# Mutational analysis of a minibinder against a TetR family regulator

The target was a TetR family transcriptional regulator from Actinomycetes.

Target sequence: MSRAERERQILDAATVEFGRRGYAYASLTDIASAAGVSRPLLYAYFGSRDGLHSACVRQAGSILIDSLSRVRSDSGAQGDYPSPLATIFIALERRTQYWSTIYDHTLPRSSPGYAAAQEFQHVLTTMSALCLPDTIADADSDDRSLLHALWFSTISTTISWWSERPDKAPQEMVERWLRLLAPLSHAATASGPRQLDYALPTRARRQGCGSRHEPR

Starting binder sequence: MSKEDKNVEQLWKALKKWKKKREKKGNDSEPTFEEKQKLIKVFVKAYFENGGNVDEDDIDLDDLDD

Folding the sequences together gives this model.
């Protein structure tokens, strides 16, 4: 096994452990065991716990940026799902550990991994701005900023919830998000829940209940 | 205004410039999200090339038409 292959094997195991337990509670012993190496070999490759963690942050950031910016042409046209949500959840299928490594609430501000994680958070959050409807471009800049922050917070929370439930398909995550949280995506342009009620249940219910020529 | 807010605003400005460029070529349709992912990719390249501060003029819109 080459040095590069062993390094990747260690990083993969480390990302799982850091993503699952957070920086503060991750076990180097468990990482070494999962990677099939000794703790001295971890230190030989990465210098320190912080060296290993920083390498995990950079790997996770790179993978997330690449996955979330990739244009998907092999699936053909997407049916009824919004492209931004589908892109996010498809890109994160079996990759939530990379998200958790970047968005790690246990990470001390003084650690070398914190600055790197903050930089990737900046990039990922900025990339997500175009997931909002284009009509927000003409809104008040404070409204844009707040709506973007709220939208991103709900996505981040959804990914964390999903990380505990890896059997759920990306399509289910899209459908669930839309059902529960879509009004936030329409905050600058839509009237809200009353408009949704008008479009679907009211017409179906009136047709079933109010017809004078109903079958006998 | 935070560094994040400034970069987000530059990305929105780049989108506006790109829409005008498309309109001059006869394309009045709104970009799809898949098309906007190309803009996002060029933005990310500019972000790292310019030390984390992107002006809309740093974003090479000519790359989007390939």
């Amino acid at each position: 096994m080459s040095r590069a292959e062993r390094e990747r094997q260690i990083l993969d195991a480390a990302t799982v452990e850091f993503g699952r337990r957070g920086y503060a509670y991750a076990s180097l012993t468990d990482i070494a065991s999962a990677a099939g190496v000794s703790r001295p070999l971890l230190y030989a490759y990465f210098g320190s716990r912080d060296g290993l963690h920083s390498a995990c942050v950079r790997q996770a950031g790179s993978i997330l940026i690449d996955s979330l910016s990739r244009v998907r042409s092999d699936s053909g046209a997407q049916g009824d799902y919004p492209s931004p949500l589908a892109t996010i959840f498809i890109a994160l299928e079996r990759r939530t550990q990379y998200w958790s490594t970047i968005y790690d609430h246990t990470l001390p501000r003084s650690s070398p991994g914190y600055a790197a994680a903050q930089e990737f958070q900046h990039v990922l959050t900025t990339m997500s701005a175009l997931c909002l409807p284009d009509t927000i471009a003409d809104a008040d800049s404070d409204d844009r900023s707040l709506l973007h922050a709220l939208w991103f917070s709900t996505i981040s929370t959804t990914i964390s919830w999903w990380s505990e439930r890896p059997d759920k398909a990306p399509q289910e995550m899209v459908e669930r998000w839309l059902r529960l949280l879509a009004p936030l995506s329409h905050a600058a342009t839509a009237s809200g829940p009353r408009q949704l009620d008008y479009a679907l249940p009211t017409r179906a219910r009136r047709q079933g209940c109010g017809s004078r020529h109903e079958p006998r | 205004m935070s560094k994040e807010d400034k970069n987000v605003e530059q990305l929105w400005k780049a989108l506006k410039k790109w829409k005008k460029k498309r309109e001059k070529k006869g394309n009045d349709s709104e970009p799809t999200f898949e098309e906007k992912q190309k803009l996002i990719k060029v933005f990310v390249k500019a972000y790292f090339e310019n030390g984390g501060n992107v002006d809309e003029d740093d974003i090479d819109l000519d790359d989007l038409d390939d």

All structures and outcomes described here were computed predictions rather than measurements.

## 1. Positions 7 and 12

The first candidate changed binder asparagine 7 to aspartate and tryptophan 12 to leucine. Asn7 had grazed target Thr126, while Trp12 had covered target Ala129, Leu130, Asp134, Ile136, Ala137 and Arg144. The predicted effect on binding was neutral, so the starting design remained the incumbent.

Leu12 retained only target Ala137 and Arg144, whereas Asp7 gained a hydrogen bond to target His122. That gain may have offset the smaller hydrophobic surface.

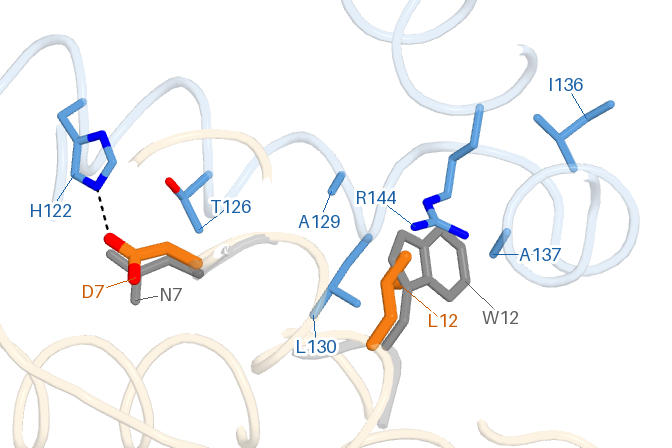
Tryptophan 12 to leucine and asparagine 7 to aspartate, with old side chains gray, new ones orange, and target residues including His122, Ala137 and Arg144 blue. These views use one predicted model apiece and draw its polar contacts as dashes; the text follows the consensus of the predictions, so the two can differ.

## 2. Positions 4 and 7

Next came glutamate 4 to leucine and asparagine 7 to serine. Binder Glu4 had lain against target His122 and Thr125, with a backbone hydrogen bond to the histidine. This candidate was expected to bind more tightly than the incumbent, and replaced it.

Leu4 lost that bond but extended its packing to target Thr126, while Ser7 met the same threonine and hydrogen-bonded to target His122. Either added nonpolar contact or the short polar side chain could have helped.

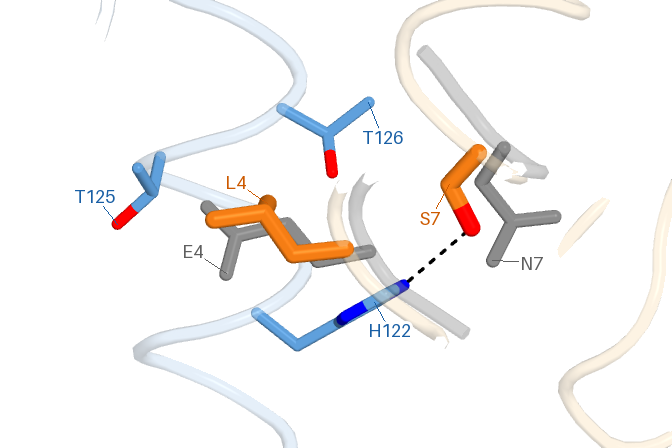
Glutamate 4 to leucine and asparagine 7 to serine, beside target His122, Thr125 and Thr126.

## 3. Positions 38 and 47

The binder's second helix received lysine 38 to arginine and tyrosine 47 to phenylalanine. Lys38 had skimmed target Val71, and Tyr47 had rested on target Glu119, His122 and Val123. Predicted affinity was essentially unaltered, and neither mutation was kept.

Both replacements reproduced the earlier contacts, suggesting that the ring at position 47 mattered more than its hydroxyl.

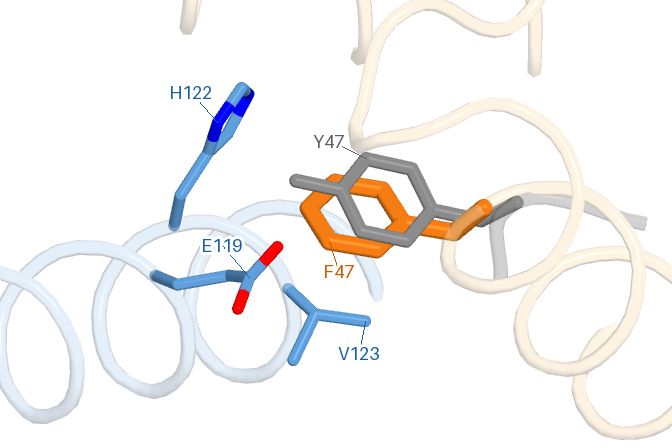
Tyrosine 47 to phenylalanine, with target Glu119, His122 and Val123.

## 4. Positions 11 and 31

Leucine 11 to methionine was paired with proline 31 to asparagine. Binder Leu11 had contacted target Thr126 and Leu130, while the loop residue Pro31 had scarcely reached target Asp134. In the model, the pair severely impaired recognition, and the incumbent stood.

No reliable bound arrangement emerged, so contacts could not explain the loss. Both mutations introduced flexibility, which might have loosened the helix's packing or the loop.

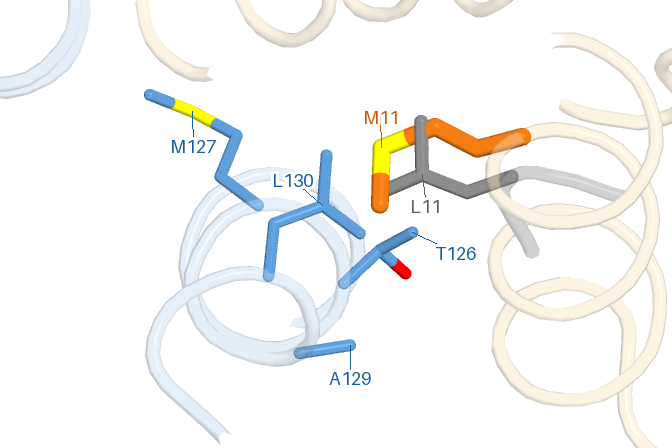
Leucine 11 to methionine, overlaid on the incumbent's pose near target Thr126 and Leu130.

## 5. Positions 37 and 47

This candidate combined glutamine 37 to isoleucine with tyrosine 47 to aspartate. Binder Gln37 had hydrogen-bonded to the target backbone at Arg70 and touched Val71; Tyr47 had covered target Glu119, His122 and Val123. Relative to the incumbent, the mutations greatly weakened the modelled association and were discarded.

The binder could not be placed with confidence. Isoleucine lacks a hydrogen-bonding side chain, and aspartate would replace a ring with negative charge near target Glu119; either might have been responsible.

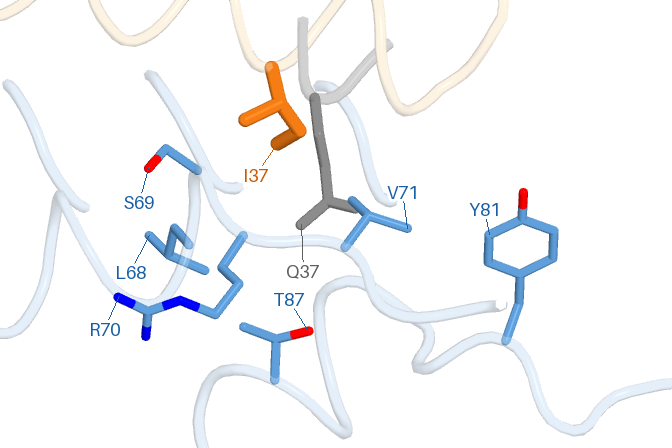
Glutamine 37 to isoleucine, with target Leu68, Arg70 and Val71.

## 6. Positions 9 and 34

The next mutations were glutamate 9 to tryptophan and glutamate 34 to phenylalanine. Binder Glu9 had formed a salt bridge with target Arg144, and Glu34 had touched target Val71 and Tyr81. Candidate and incumbent were predicted to bind about equally, so the incumbent stayed.

Trp9 lay against target Arg144, and Phe34 against target Arg72 and Tyr81. Aromatic packing may have compensated for losing the salt bridge and the hydrogen bond from binder Gln37.

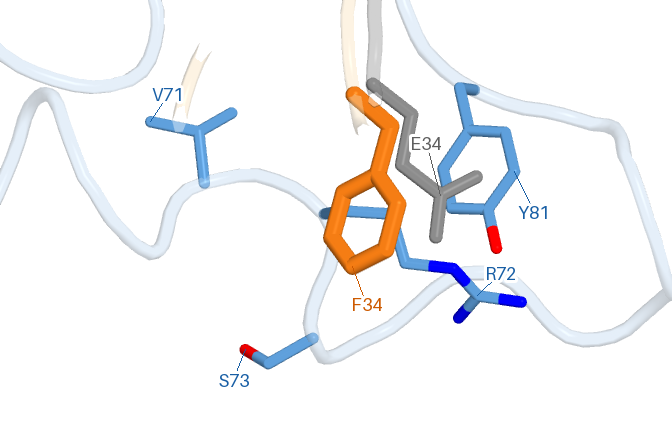
Glutamate 34 to phenylalanine, near target Val71, Arg72 and Tyr81.

## 7. Positions 8 and 15

The binder's first helix received valine 8 to threonine and leucine 15 to phenylalanine. Val8 had sat on target Thr126 and Ala129, while Leu15 had brushed target Leu130 and Asp134. The computed effect on binding was an improvement, and both mutations were carried forward.

Thr8 kept valine's partners, whereas Phe15 packed against target Leu130, Asp134 and Ala137. The ring's greater reach plausibly outweighed a lost salt bridge between binder Lys19 and target Asp134, although neither mutation was tested alone.

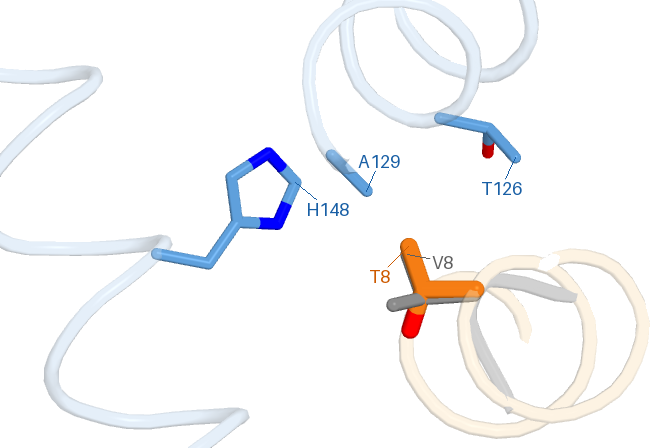
Valine 8 to threonine, with target Thr126, Ala129 and His148.

## 8. Positions 3 and 12

Lysine 3 to glutamate accompanied tryptophan 12 to leucine. Binder Lys3 had leaned on target His122, and Trp12 had spanned target Ala129, Leu130, Ile136, Ala137 and Arg144. The candidate was expected to bind far more weakly than the incumbent and was dropped.

Both new residues made only glancing contact, and binder Thr8 and Glu9 lost their packing and salt bridge, respectively. Since Leu12 had been tolerated in the first candidate, the loss may have reflected Glu3, or a cost of leucine that depended on its surroundings.

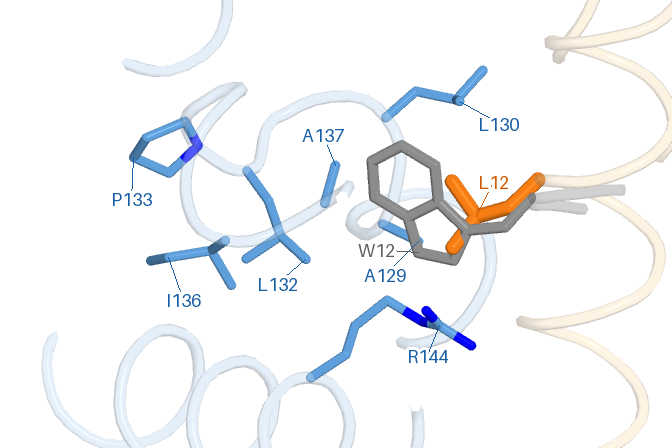
Tryptophan 12 to leucine, among target Ala129, Leu130, Ile136, Ala137 and Arg144.

## 9. Positions 11 and 33

This candidate changed leucine 11 to lysine and phenylalanine 33 to arginine. Binder Leu11 had engaged target Thr126 and Leu130, and Phe33 had nestled against target Pro84, Thr87 and Cys131. Predicted affinity was heavily compromised, leaving the incumbent in place.

The model offered no dependable pose. Burying charge against these largely nonpolar patches was a likely cost, though the two contributions could not be separated.

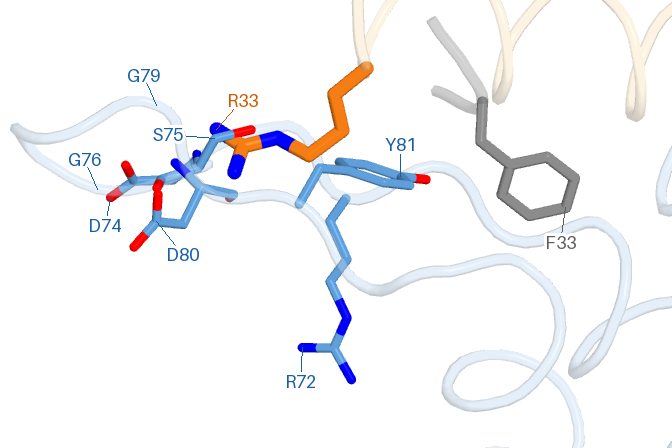
Phenylalanine 33 to arginine, superimposed on the incumbent's pose with target Arg72, Asp74, Asp80 and Tyr81.

## 10. Positions 12 and 43

Tryptophan 12 to phenylalanine was tried with phenylalanine 43 to tryptophan. Binder Trp12 had occupied the patch around target Ile136 and Ala137, and Phe43 had touched target Thr126. According to the model, recognition probably remained intact, and the incumbent was retained.

Phe12 preserved all of tryptophan's partners, suggesting that a smaller aromatic ring sufficed. Trp43 added contact with target Val123 without evident benefit.

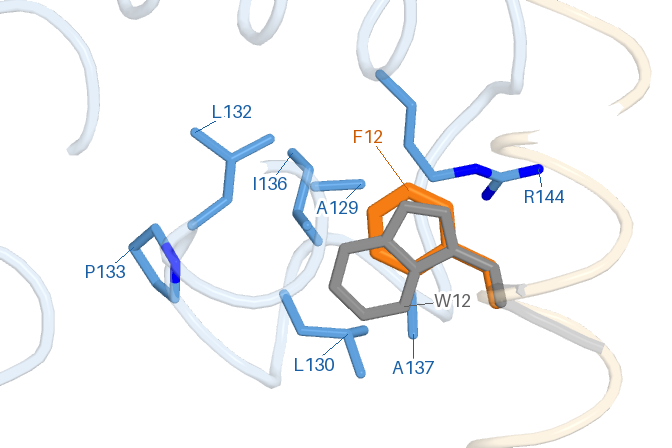
Tryptophan 12 to phenylalanine, with target Ala129, Leu130, Ile136, Ala137 and Arg144.

## 11. Positions 9 and 38

Next came glutamate 9 to tyrosine and lysine 38 to leucine. Binder Glu9 had paired with target Arg144, and Lys38 had rested on target Val71. The mutations sharply weakened the predicted association and were not adopted.

Leu38 still met target Val71, but Tyr9 found no lasting partner, and binder Lys36 lost its salt bridge to target Asp134. Unlike tryptophan earlier, tyrosine supplied no replacement packing on target Arg144, which may explain the difference.

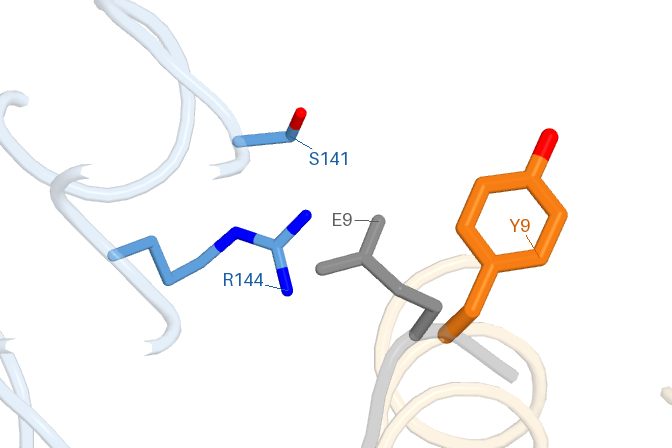
Glutamate 9 to tyrosine, near target Ser141 and Arg144.

## 12. Positions 16 and 37

This candidate carried lysine 16 to leucine and glutamine 37 to aspartate. Binder Lys16 had touched target Ala137, while Gln37 had hydrogen-bonded to the target backbone at Leu68 and Arg70. Modelled binding was weaker than the incumbent's, so the candidate was set aside.

Leu16 kept its contact. Asp37 instead formed a salt bridge with target Arg72 and a hydrogen bond with target Tyr81. These perhaps compensated poorly for the backbone bonds, since a carboxylate cannot donate hydrogen bonds as an amide does.

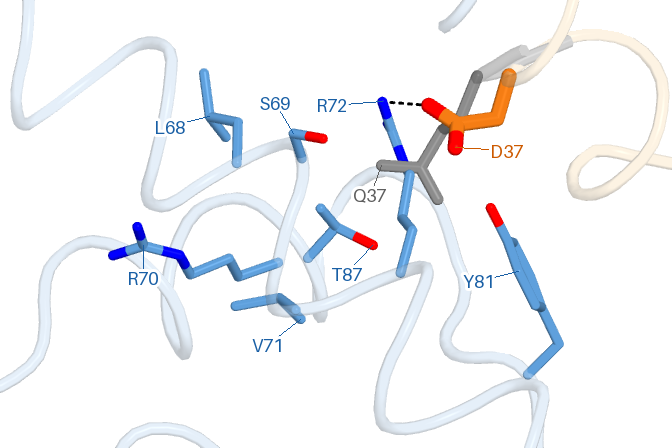
Glutamine 37 to aspartate, with target Leu68, Arg70, Arg72 and Tyr81.

## 13. Positions 44 and 64

Valine 44 to alanine was combined with leucine 64 to isoleucine. Binder Val44 had contacted target Val123 and Met127, whereas Leu64, in a loop, had no persistent target contact. The predicted effect on binding was an improvement, and the candidate became the incumbent.

Ala44 only brushed target Ile65, Val123 and Met127, and Ile64 remained unengaged. Elsewhere, binder Ser7 gained a hydrogen bond to target Thr126, and binder Lys16 engaged the target's Ala137 backbone and Asp138 carboxylate. A smaller residue may have let the helices settle, but local contacts did not explain the gain.

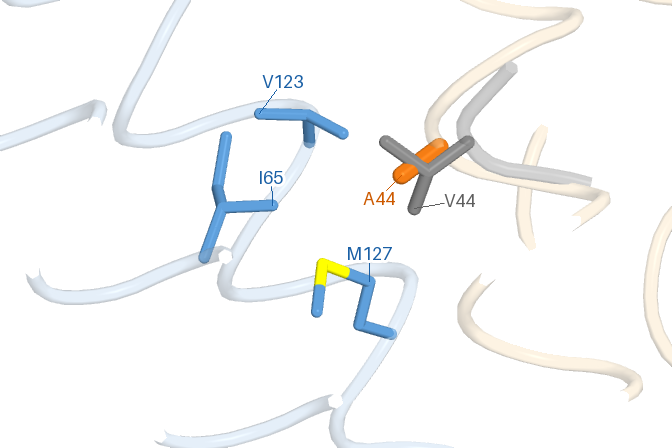
Valine 44 to alanine, beside target Ile65, Val123 and Met127.

## 14. Positions 24 and 40

Here the mutations were lysine 24 to alanine and isoleucine 40 to lysine. Binder Lys24 had lacked a stable target partner, while Ile40 had lain on target Met127 and Leu130. The candidate was expected to bind about as tightly as the incumbent, which stayed.

Ala24 remained unengaged, and Lys40 kept isoleucine's partners while reaching target Ser69. Its hydrocarbon stem probably provided substitute packing.

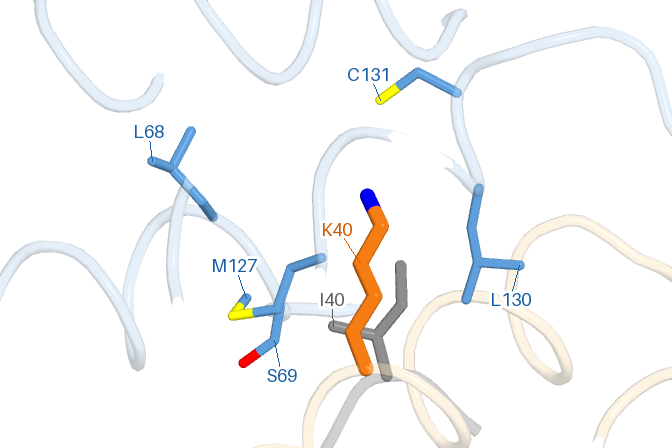
Isoleucine 40 to lysine, with target Ser69, Met127 and Leu130.

## 15. Positions 33 and 37

Phenylalanine 33 to leucine was paired with glutamine 37 to glutamate. Binder Phe33 had contacted target Pro84, Thr87 and Cys131, and Gln37 the target backbone at Leu68 and Arg70. In the model, recognition was greatly impaired, and neither mutation was kept.

Leu33 shifted to target Tyr81, Ser83 and Pro84, while Glu37 exchanged its backbone bonds for packing on target Arg72 and Tyr81 and a hydrogen bond to the latter. Losing the ring, the amide or both probably loosened this end of the helix.

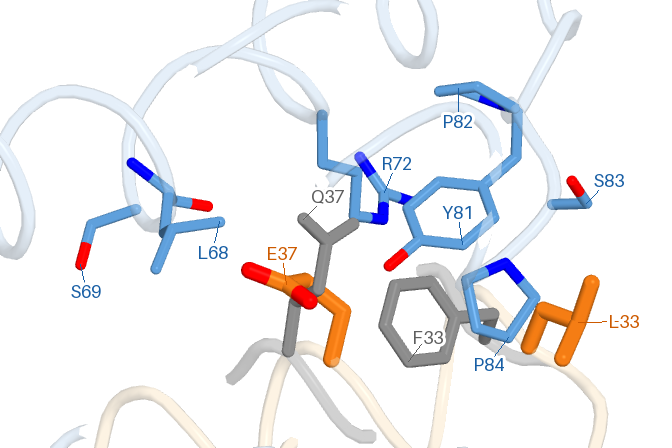
Phenylalanine 33 to leucine and glutamine 37 to glutamate, near target Leu68, Arg72, Tyr81 and Pro84.

## The resulting design and the target's preferences

The best design was candidate 13, which had a confidently modelled interface and was predicted to bind far better than the start. It carried Leu4, Ser7, Thr8, Phe15, Ala44 and Ile64.

Final sequence: MSKLDKSTEQLWKAFKKWKKKREKKGNDSEPTFEEKQKLIKVFAKAYFENGGNVDEDDIDLDDIDD

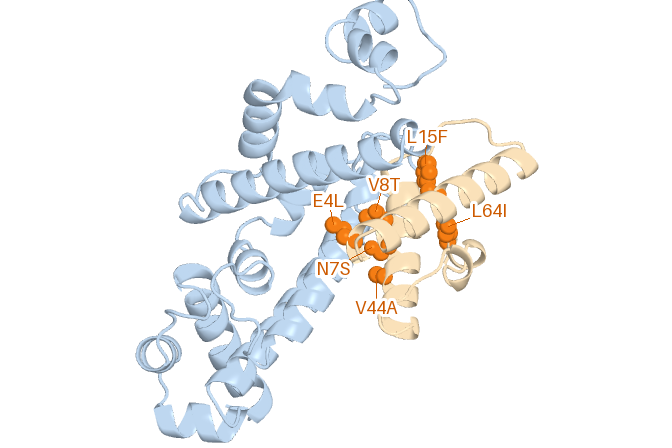
The final complex, with the target pale blue, the binder pale orange and side chains differing from the start as orange spheres.

On the binder's first helix, the predictions favored leucine at 4 and a small hydrogen-bonding residue at 7, facing target His122, Thr125 and Thr126. Further along, they favored Thr8, Leu11 and aromatic rings at 12 and 15 over the target surface from Thr126 to Ala137. Position 9 appeared to need contact with target Arg144, by either salt bridge or packing.

On the second helix, they favored Phe33 against target Pro84, Thr87 and Cys131, a Gln37 amide directed at the target backbone, a small residue at 44, and an aromatic ring at 47 beside target Val123. Position 40 accepted isoleucine or lysine.

The predictions argued against methionine or lysine at 11, arginine or leucine at 33, isoleucine or acidic residues at 37, and aspartate at 47. Glutamate at 3, tyrosine at 9 and leucine at 12 also carried risk. Because every mutation was tested with a partner, these preferences remained inferences.